Exposed hydrophobic and aromatic side chains offer a binder something to bury, but here they lie along helices bordered by arginines and other polar groups. The chemical problem is to cover the greasy patch while satisfying its rim. The target is the calcium binding protein SSO6904 domain-containing protein of Sulfodiicoccus acidiphilus, and the binder is a nanobody.

Target sequence: MMEDPDFKELRKFKGKVDVKGVESILQEVVSEIEMGSSVTNALIYVYSLHYSEVRSYRELFNVITKLMEKFAGKLGADNVANLIRDSLK

Starting nanobody: QVQLVESGGGLVQAGGSLRLSCAASGRTFDLIFVGWFRQAPGKEREIVGAIFWDVPLTYYADSVRGRVTISRDYAQNTVYLQMNSLKPEDTAVYYCAAISRPLGGSLLRLEDFDYWGQGTQVTVSS

In silico complex, binder last:
């Protein structure tokens, strides 16, 4: 994941987003996956609940979506979320 | 207050490809999802797939298993349905539809969609 171009793309958002707000959305996604939703269905549902924030940071959430779809199965959704949060700090 | 206009339908040979377009206009700021549905003669309207309006997050029905791609052109407010390896069974009227409110759960259903286009005919000959 660390060498993935999309993960490297997160650097352009560092210091420019509400990291706590993004982390809150990611934790909701993780919770949905842990309750049995597919990664895609969890993202769809949670993003719909937070539509205003997701659209305000459209480029960021495009990158987050790609990373979750690529790595959540391999690394676990919570681990992907933590790596994303740490990159944005 | 969203208008959806489909285009790109037509006649295509089995095994061929076709790209449908759905141009959105009006209050597109309120959109959350845009999806594609189809209705074959004598059948109920069924979802093909959907894309999140502001993020390229997509859903695909099992019936189209890797043969379709949905994408979004942000500059033109347009959603595309790329269909490959077309079969006679894909013959249907294809509808663009959209949602402007949060979902009640993690599944997309026909009744969740508020706005509908007029449809475009796709005919796949053998």
């Amino acid at each position: 994941m660390m060498e993935d171009p999309d993960f490297k793309e997160l650097r352009k958002f560092k210091g420019k987003v509400d990291v706590k707000g993004v982390e809150s959305i990611l934790q909701e996604v993780v919770s949905e996956i842990e309750m049995g939703s597919s990664v895609t269905n969890a993202l769809i549902y949670v993003y719909s609940l937070h539509y205003s924030e997701v659209r305000s940071y459209r480029e960021l959430f495009n990158v987050i979506t790609k990373l979750m779809e690529k790595f959540a199965g391999k690394l676990g959704a919570d681990n992907v979320a933590n790596l994303i949060r740490d990159s944005l700090k | 207050q969203v208008q959806l206009v489909e285009s790109g339908g037509g006649l295509v040979q089995a095994g061929g490809s076709l790209r449908l377009s759905c141009a959105a206009s009006g209050r597109t700021f309120d959109l959350i999802f845009v999806g594609w549905f189809r209705q074959a003669p004598g059948k109920e309207r069924e979802i093909v797939g959907a894309i999140f309006w502001d993020v390229p997050l997509t859903y695909y029905a099992d019936s189209v298993r890797g043969r379709v791609t949905i994408s979004r052109d942000y500059a033109q407010n347009t959603v595309y349905l790329q269909m490959n390896s077309l079969k006679p069974e894909d013959t249907a009227v294809y509808y663009c539809a959209a949602i402007s409110r949060p979902l009640g759960g993690s599944l997309l259903r026909l009744e969740d969609f508020d706005y509908w286009g007029q449809g475009t005919q796709v005919t796949v000959s053998s």

All structures here are computed, so read every effect on binding as a prediction rather than a measurement. Numbering runs sequentially along each chain, with no antibody scheme. Each mutant is made from and compared with the baseline, the best design so far.

## Mutant 1: Y59→N + L107→F

Binder Y59 in CDR2 grazes target N41 and I44, and binder L107 in CDR3 grazes the same asparagine. Looking at this pair, the predicted binding verdict is neutral, so the baseline stays. The new N59 meets target T40 and hydrogen-bonds to N41 without evident gain, while F107 finds no lasting partner.

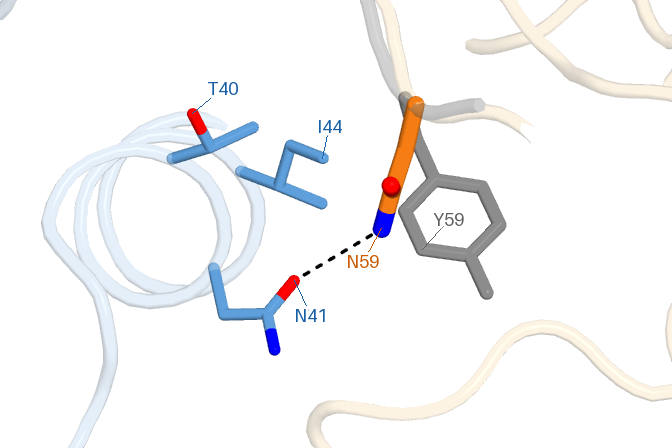
Y59→N, with the old side chain gray, the new one orange, and target T40, N41 and I44 blue. Only one of the repeated predictions is pictured each time, with dashes for its possible hydrogen bonds; the discussion ignores those that don't recur across predictions.

## Mutant 2: D30→S + L103→F

Binder D30 in CDR1 has no steady contact, while L103 in CDR3 makes a backbone hydrogen bond to target S48. Predicted affinity comes out even with the baseline, which stands. F103 keeps that bond and rests on target I44 and S48, perhaps offsetting lost packing between binder F29 and target R55.

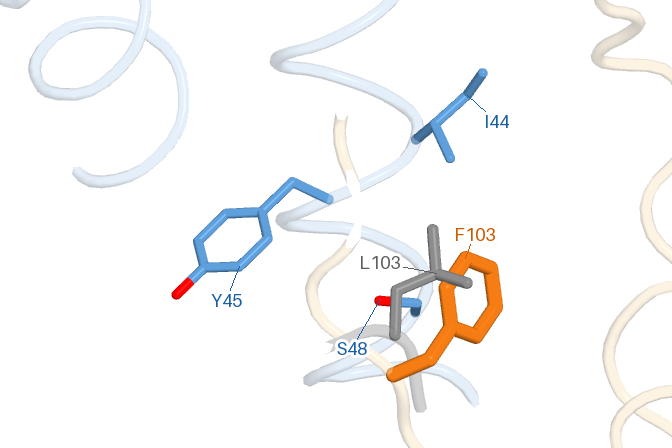
L103→F beside target I44, Y45 and S48.

## Mutant 3: D54→E + S106→A

Binder D54 in CDR2 hydrogen-bonds to target Y51 and forms salt bridges with R55 and R58. S106 in CDR3 lies against target N41 and Y45. Bearing both replacements, the binder is predicted to bind about as strongly, and neither is kept. E54 loses the bridge to target R55, while A106 adds a backbone hydrogen bond to target N41, so the effects may cancel.

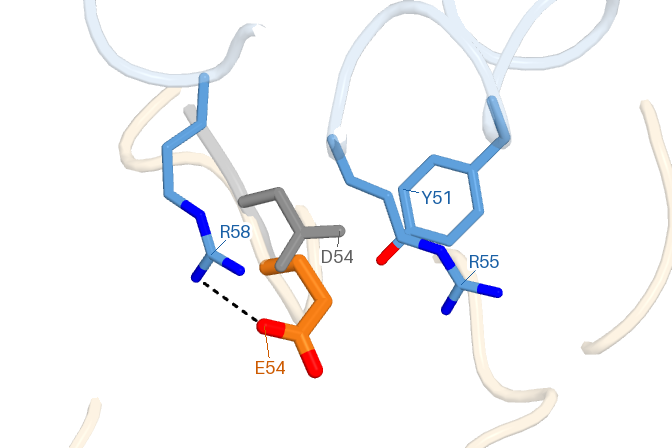
D54→E beside target Y51, R55 and R58.

## Mutant 4: S106→P

The same serine, against target N41 and Y45, now changes alone. Predicted binding goes up, and this becomes the baseline. Proline sits on target Y45 without adding a partner, so its ring may help by holding CDR3 in a suitable shape.

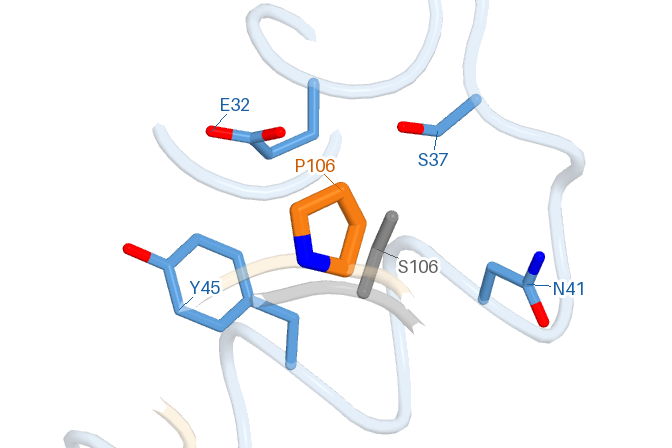
S106→P with target E32, S37, N41 and Y45.

## Mutant 5: P106→Q

Glutamine replaces the proline that covers target Y45. The modeled hold is looser, so proline stays. Q106 has no steady contact, and binder L103 also leaves that tyrosine, as might happen if the loop loses its bracing.

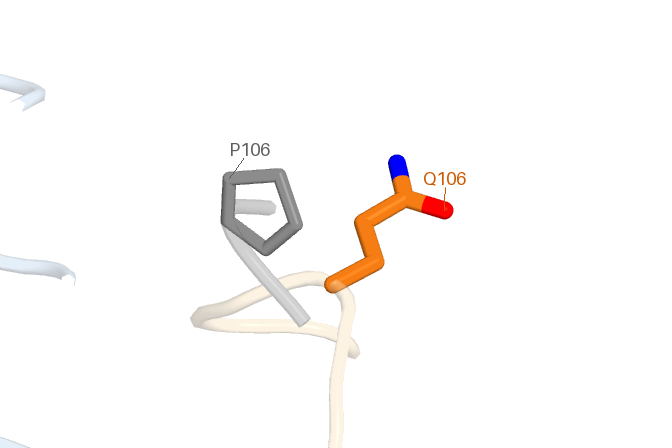
P106→Q, with the old binder overlaid on the new pose.

## Mutant 6: I32→T

Binder I32 in CDR1 lies across target S48 and Y51. The predicted verdict is unfavorable, and isoleucine remains. Threonine reaches only the tyrosine, and neighboring loop contacts fall away. It is probably too small and polar to fill this space.

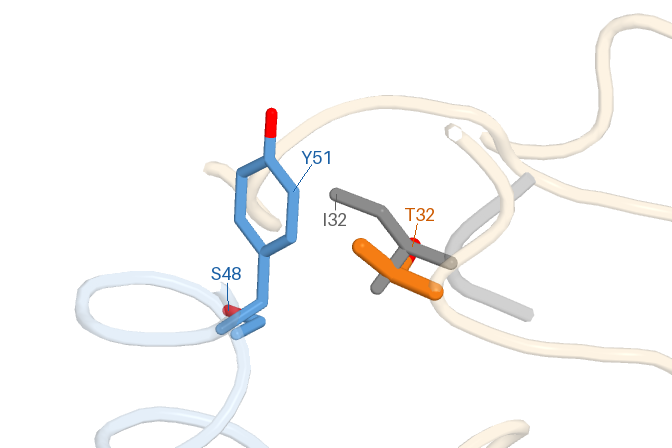
I32→T beside target S48 and Y51.

## Mutant 7: F52→L

Binder F52 in CDR2 touches target I44, Y47, S48 and Y51. The mutant's computed affinity comes out ahead, making it the baseline. Leucine touches only the tyrosines, but binder D54 gains a hydrogen bond and packing with target Y51. A smaller hydrophobic group may let its neighbors settle more comfortably.

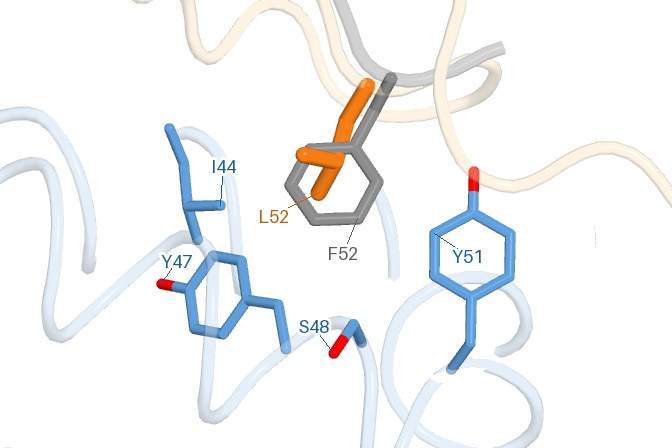
F52→L among target I44, Y47, S48 and Y51.

## Mutant 8: L57→K + G105→D

Binder L57 in CDR2 nestles among target L43, I44, Y47 and T65, while G105 in CDR3 skims target Y45. With these replacements, expected binding strength is about unchanged, and the baseline stays. Lysine trades target I44 and Y47 for a hydrogen bond to T40 and a salt bridge to E69, apparently an even exchange. D105 remains peripheral.

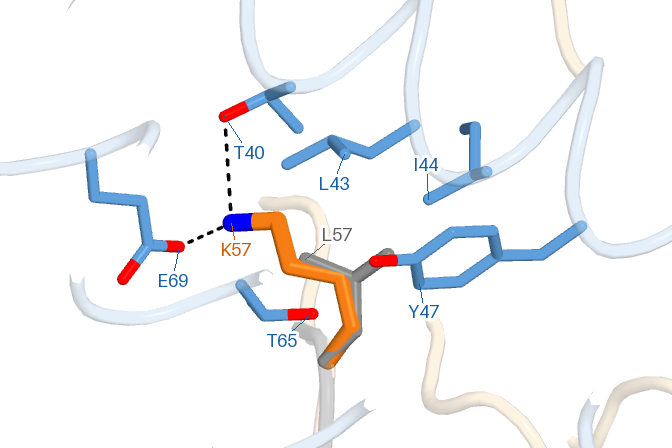
L57→K among target T40, L43, I44, Y47, T65 and E69.

## Mutant 9: D54→E + G104→I

Binder D54 engages target Y51, R55 and R58, while G104 in CDR3 only brushes target Y45. Predicted binding stays put, as does the baseline. Glutamate again keeps the bridge to target R58, suggesting that either acid can serve, and isoleucine gains no real contact.

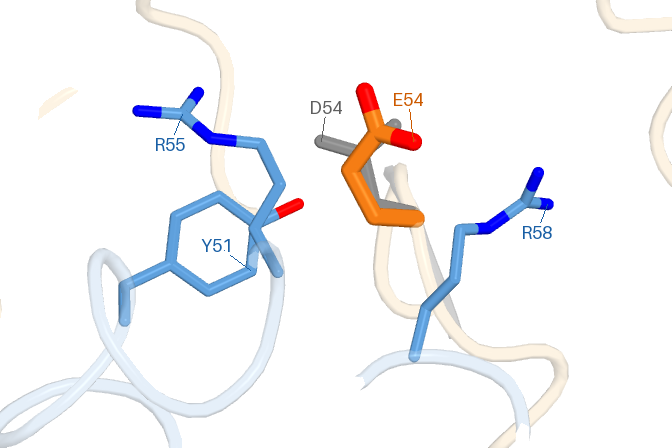
D54→E near target Y51, R55 and R58.

## Mutant 10: L103→Y

Binder L103 now covers target I44, Y45 and S48, with its backbone bond to the serine. With tyrosine, the modeled hold is much looser, so leucine stays. Y103 gives up all of these and meets target L49 instead. Since phenylalanine is tolerated in an earlier pair, the hydroxyl may be the difficulty, though the baselines differ.

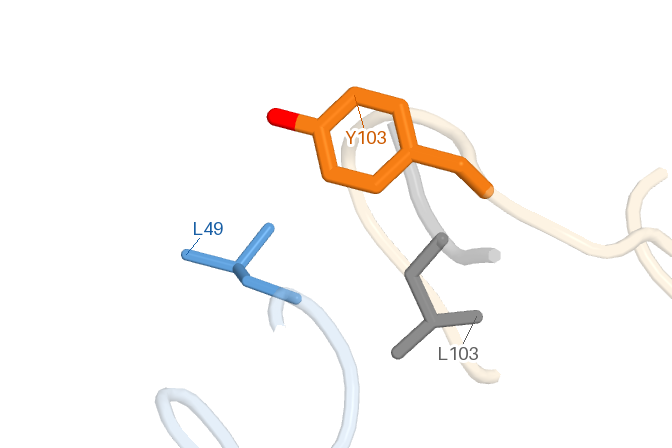
L103→Y near target L49, with the old binder overlaid on the new pose.

## Mutant 11: Y59→N

Binder Y59 now leans on target I44. For this replacement alone, the predicted verdict is unfavorable, and it is dropped. Asparagine touches target T40 and I44 and hydrogen-bonds to N41, but binder L103 loses target I44 and binder P106 loses target N41. Disturbing these CDR3 contacts may explain the difference from mutant 1.

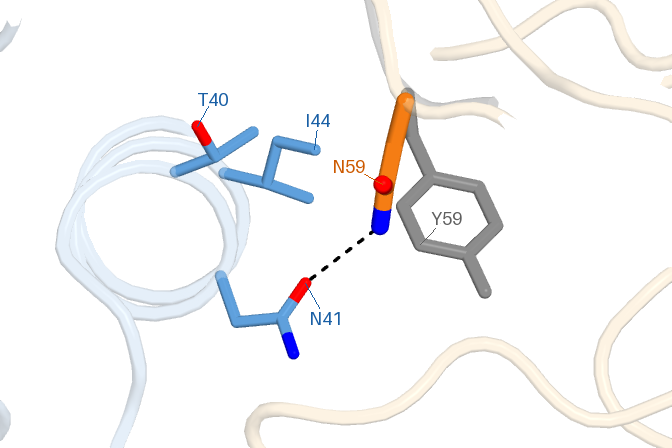
Y59→N beside target T40, N41 and I44.

## Mutant 12: L107→V

Binder L107 scarcely reaches target N41. Computed affinity comes out even, leaving the baseline in place. Valine has no steady contact, suggesting that this position contributes little.

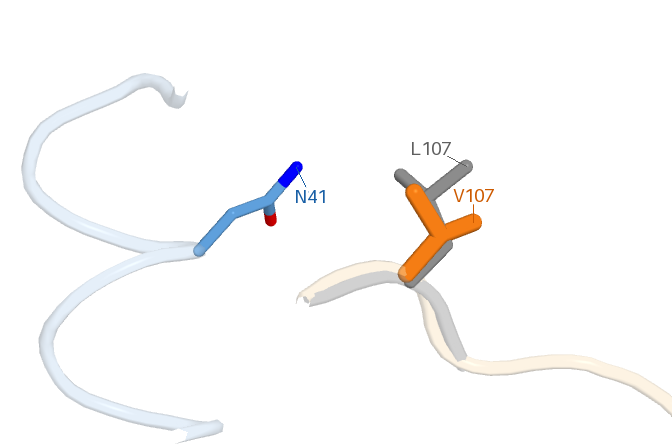
L107→V near target N41.

## Mutant 13: L52→Q

Binder L52 rests against target Y47 and Y51. Bearing glutamine, the binder is predicted to bind far less strongly, so leucine is retained. Q52 touches the same tyrosines, so its partners alone do not explain the drop. Burying a polar amide without a compensating hydrogen bond is a likely cost.

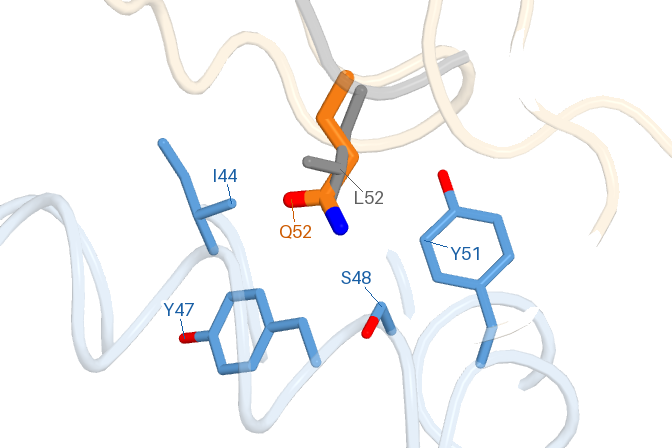
L52→Q among target I44, Y47, S48 and Y51.

## Mutant 14: L103→K

Lysine replaces the leucine covering target I44, Y45 and S48. Predicted binding falls sharply, and the mutant is discarded. K103 makes no lasting contact, probably because its charge favors water over this largely nonpolar patch.

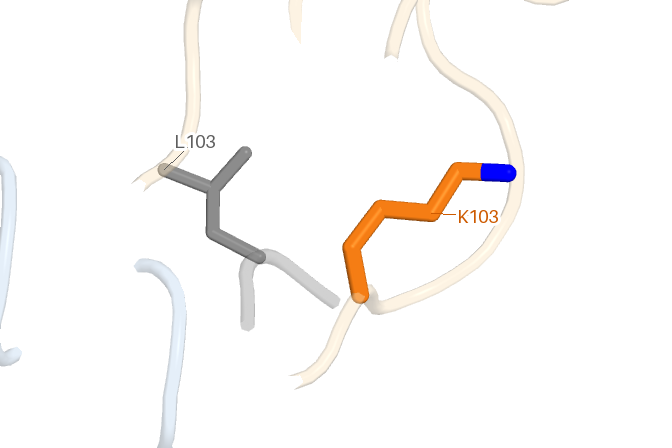
L103→K, with the old binder overlaid on the new pose.

## Mutant 15: L103→P

Proline replaces the same leucine, which also has a backbone bond to target S48. The modeled hold is much looser, and leucine stays. P103 only grazes target Y45 and S48, and the bond disappears. Proline's short reach and constrained backbone, which lacks an amide hydrogen, could both contribute.

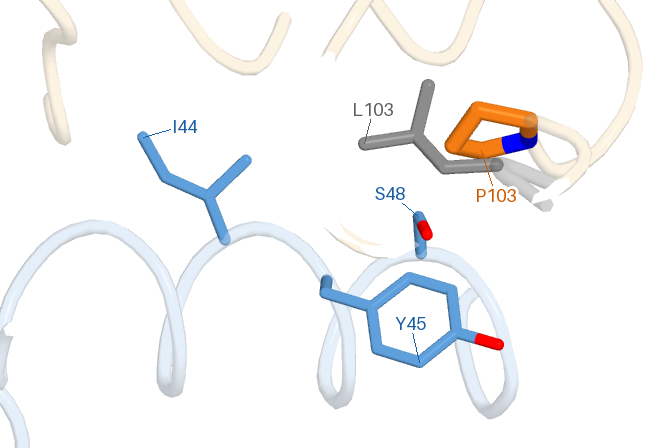
L103→P beside target I44, Y45 and S48.

## Mutant 16: F29→Q + L103→S

Binder F29 in CDR1 meets target R55 through packing and a backbone hydrogen bond, while binder L103 occupies its usual patch. The predicted verdict is unfavorable, so neither replacement is kept. Q29 retains only the bond, and S103 merely brushes target L49. Lost hydrophobic packing at either position could be responsible.

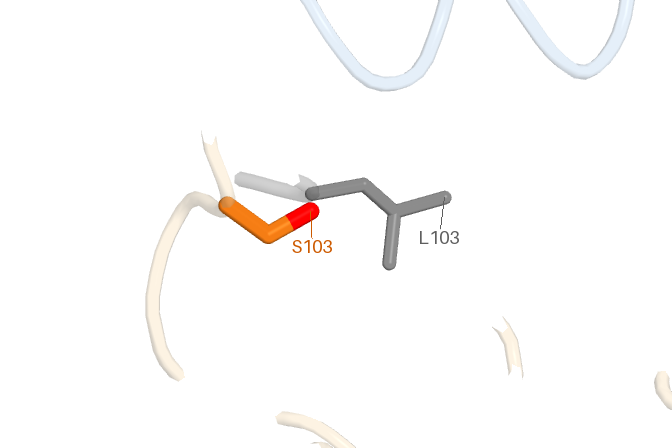
L103→S, with the old binder overlaid on the new pose.

## Mutant 17: D54→L + Y59→R

Binder D54 bonds with target Y51, R55 and R58, and binder Y59 lies on target I44. Predicted affinity comes out behind the baseline, which stands. L54 keeps packing but forfeits the salt bridges and hydrogen bonds, while R59 swaps its packing for a hydrogen bond to target N41. Losing the acid plausibly hurts, although the pair does not isolate it.

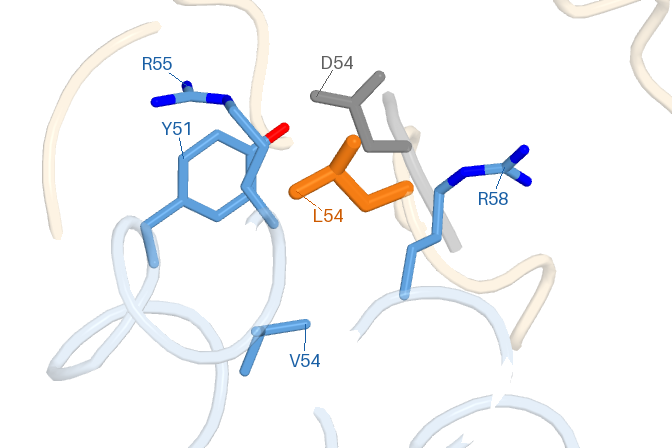
D54→L among target Y51, V54, R55 and R58.

## Mutant 18: F33→Y + P106→L

Binder F33 in CDR1 contacts target I44 and S48, and binder P106 contacts target N41 and Y45. Carrying both replacements, the binder is expected to bind far more weakly, and both are dropped. Y33 adds a hydrogen bond to the backbone of target I44, while L106 keeps only target Y45. A crowded hydroxyl or a floppier CDR3 could outweigh the new bond.

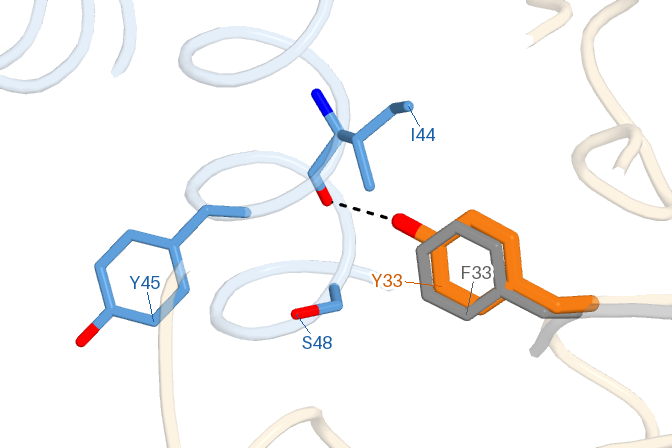
F33→Y beside target I44, Y45 and S48.

## Mutant 19: P56→R + G105→S

Binder P56 in CDR2 touches target N62, and binder G105 skims target Y45. Predicted binding goes up, and both replacements are kept. R56 adds a backbone hydrogen bond to target N62, while S105 stays marginal. Removing proline may free the backbone to make that bond, but neither replacement can take sole credit.

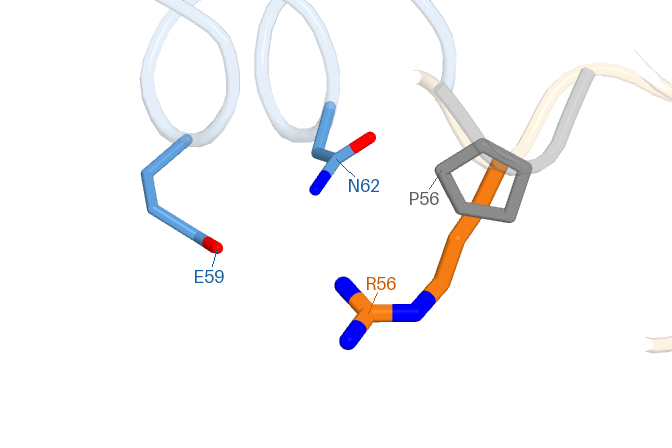
P56→R near target E59 and N62.

## What the predictions favor

The best design is mutant 19, which carries F52→L + P56→R + G105→S + S106→P. It is predicted to bind far better than the starting nanobody, and its interface is modeled with confidence.

Final nanobody: QVQLVESGGGLVQAGGSLRLSCAASGRTFDLIFVGWFRQAPGKEREIVGAILWDVRLTYYADSVRGRVTISRDYAQNTVYLQMNSLKPEDTAVYYCAAISRPLGSPLLRLEDFDYWGQGTQVTVSS

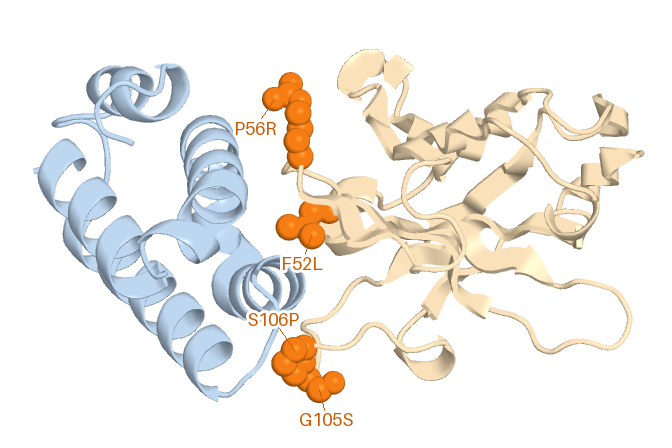
The final complex, with the target pale blue, the binder pale orange and the changed side chains as orange spheres.

The predictions favor well-fitted hydrophobic cover for the target helix from I44 to Y51. Leucines at binder positions 52 and 103 are central, supported by I32, F33 and Y59. Proline is favored at binder position 106, against target Y45, possibly because it steadies CDR3.

At the rim, the models favor an acid at binder position 54, facing target R55 and R58, and the binder pair R56 and S105, with the arginine at target N62. Binder positions 30, 57, 104 and 107 appear more forgiving, mostly on the evidence of paired replacements.

On the binder, the predictions argue against polar replacements at 32 and 52, glutamine at 106, and tyrosine, lysine or proline at 103. They also disfavor gaining a hydrogen bond at the rim when it disturbs the hydrophobic center.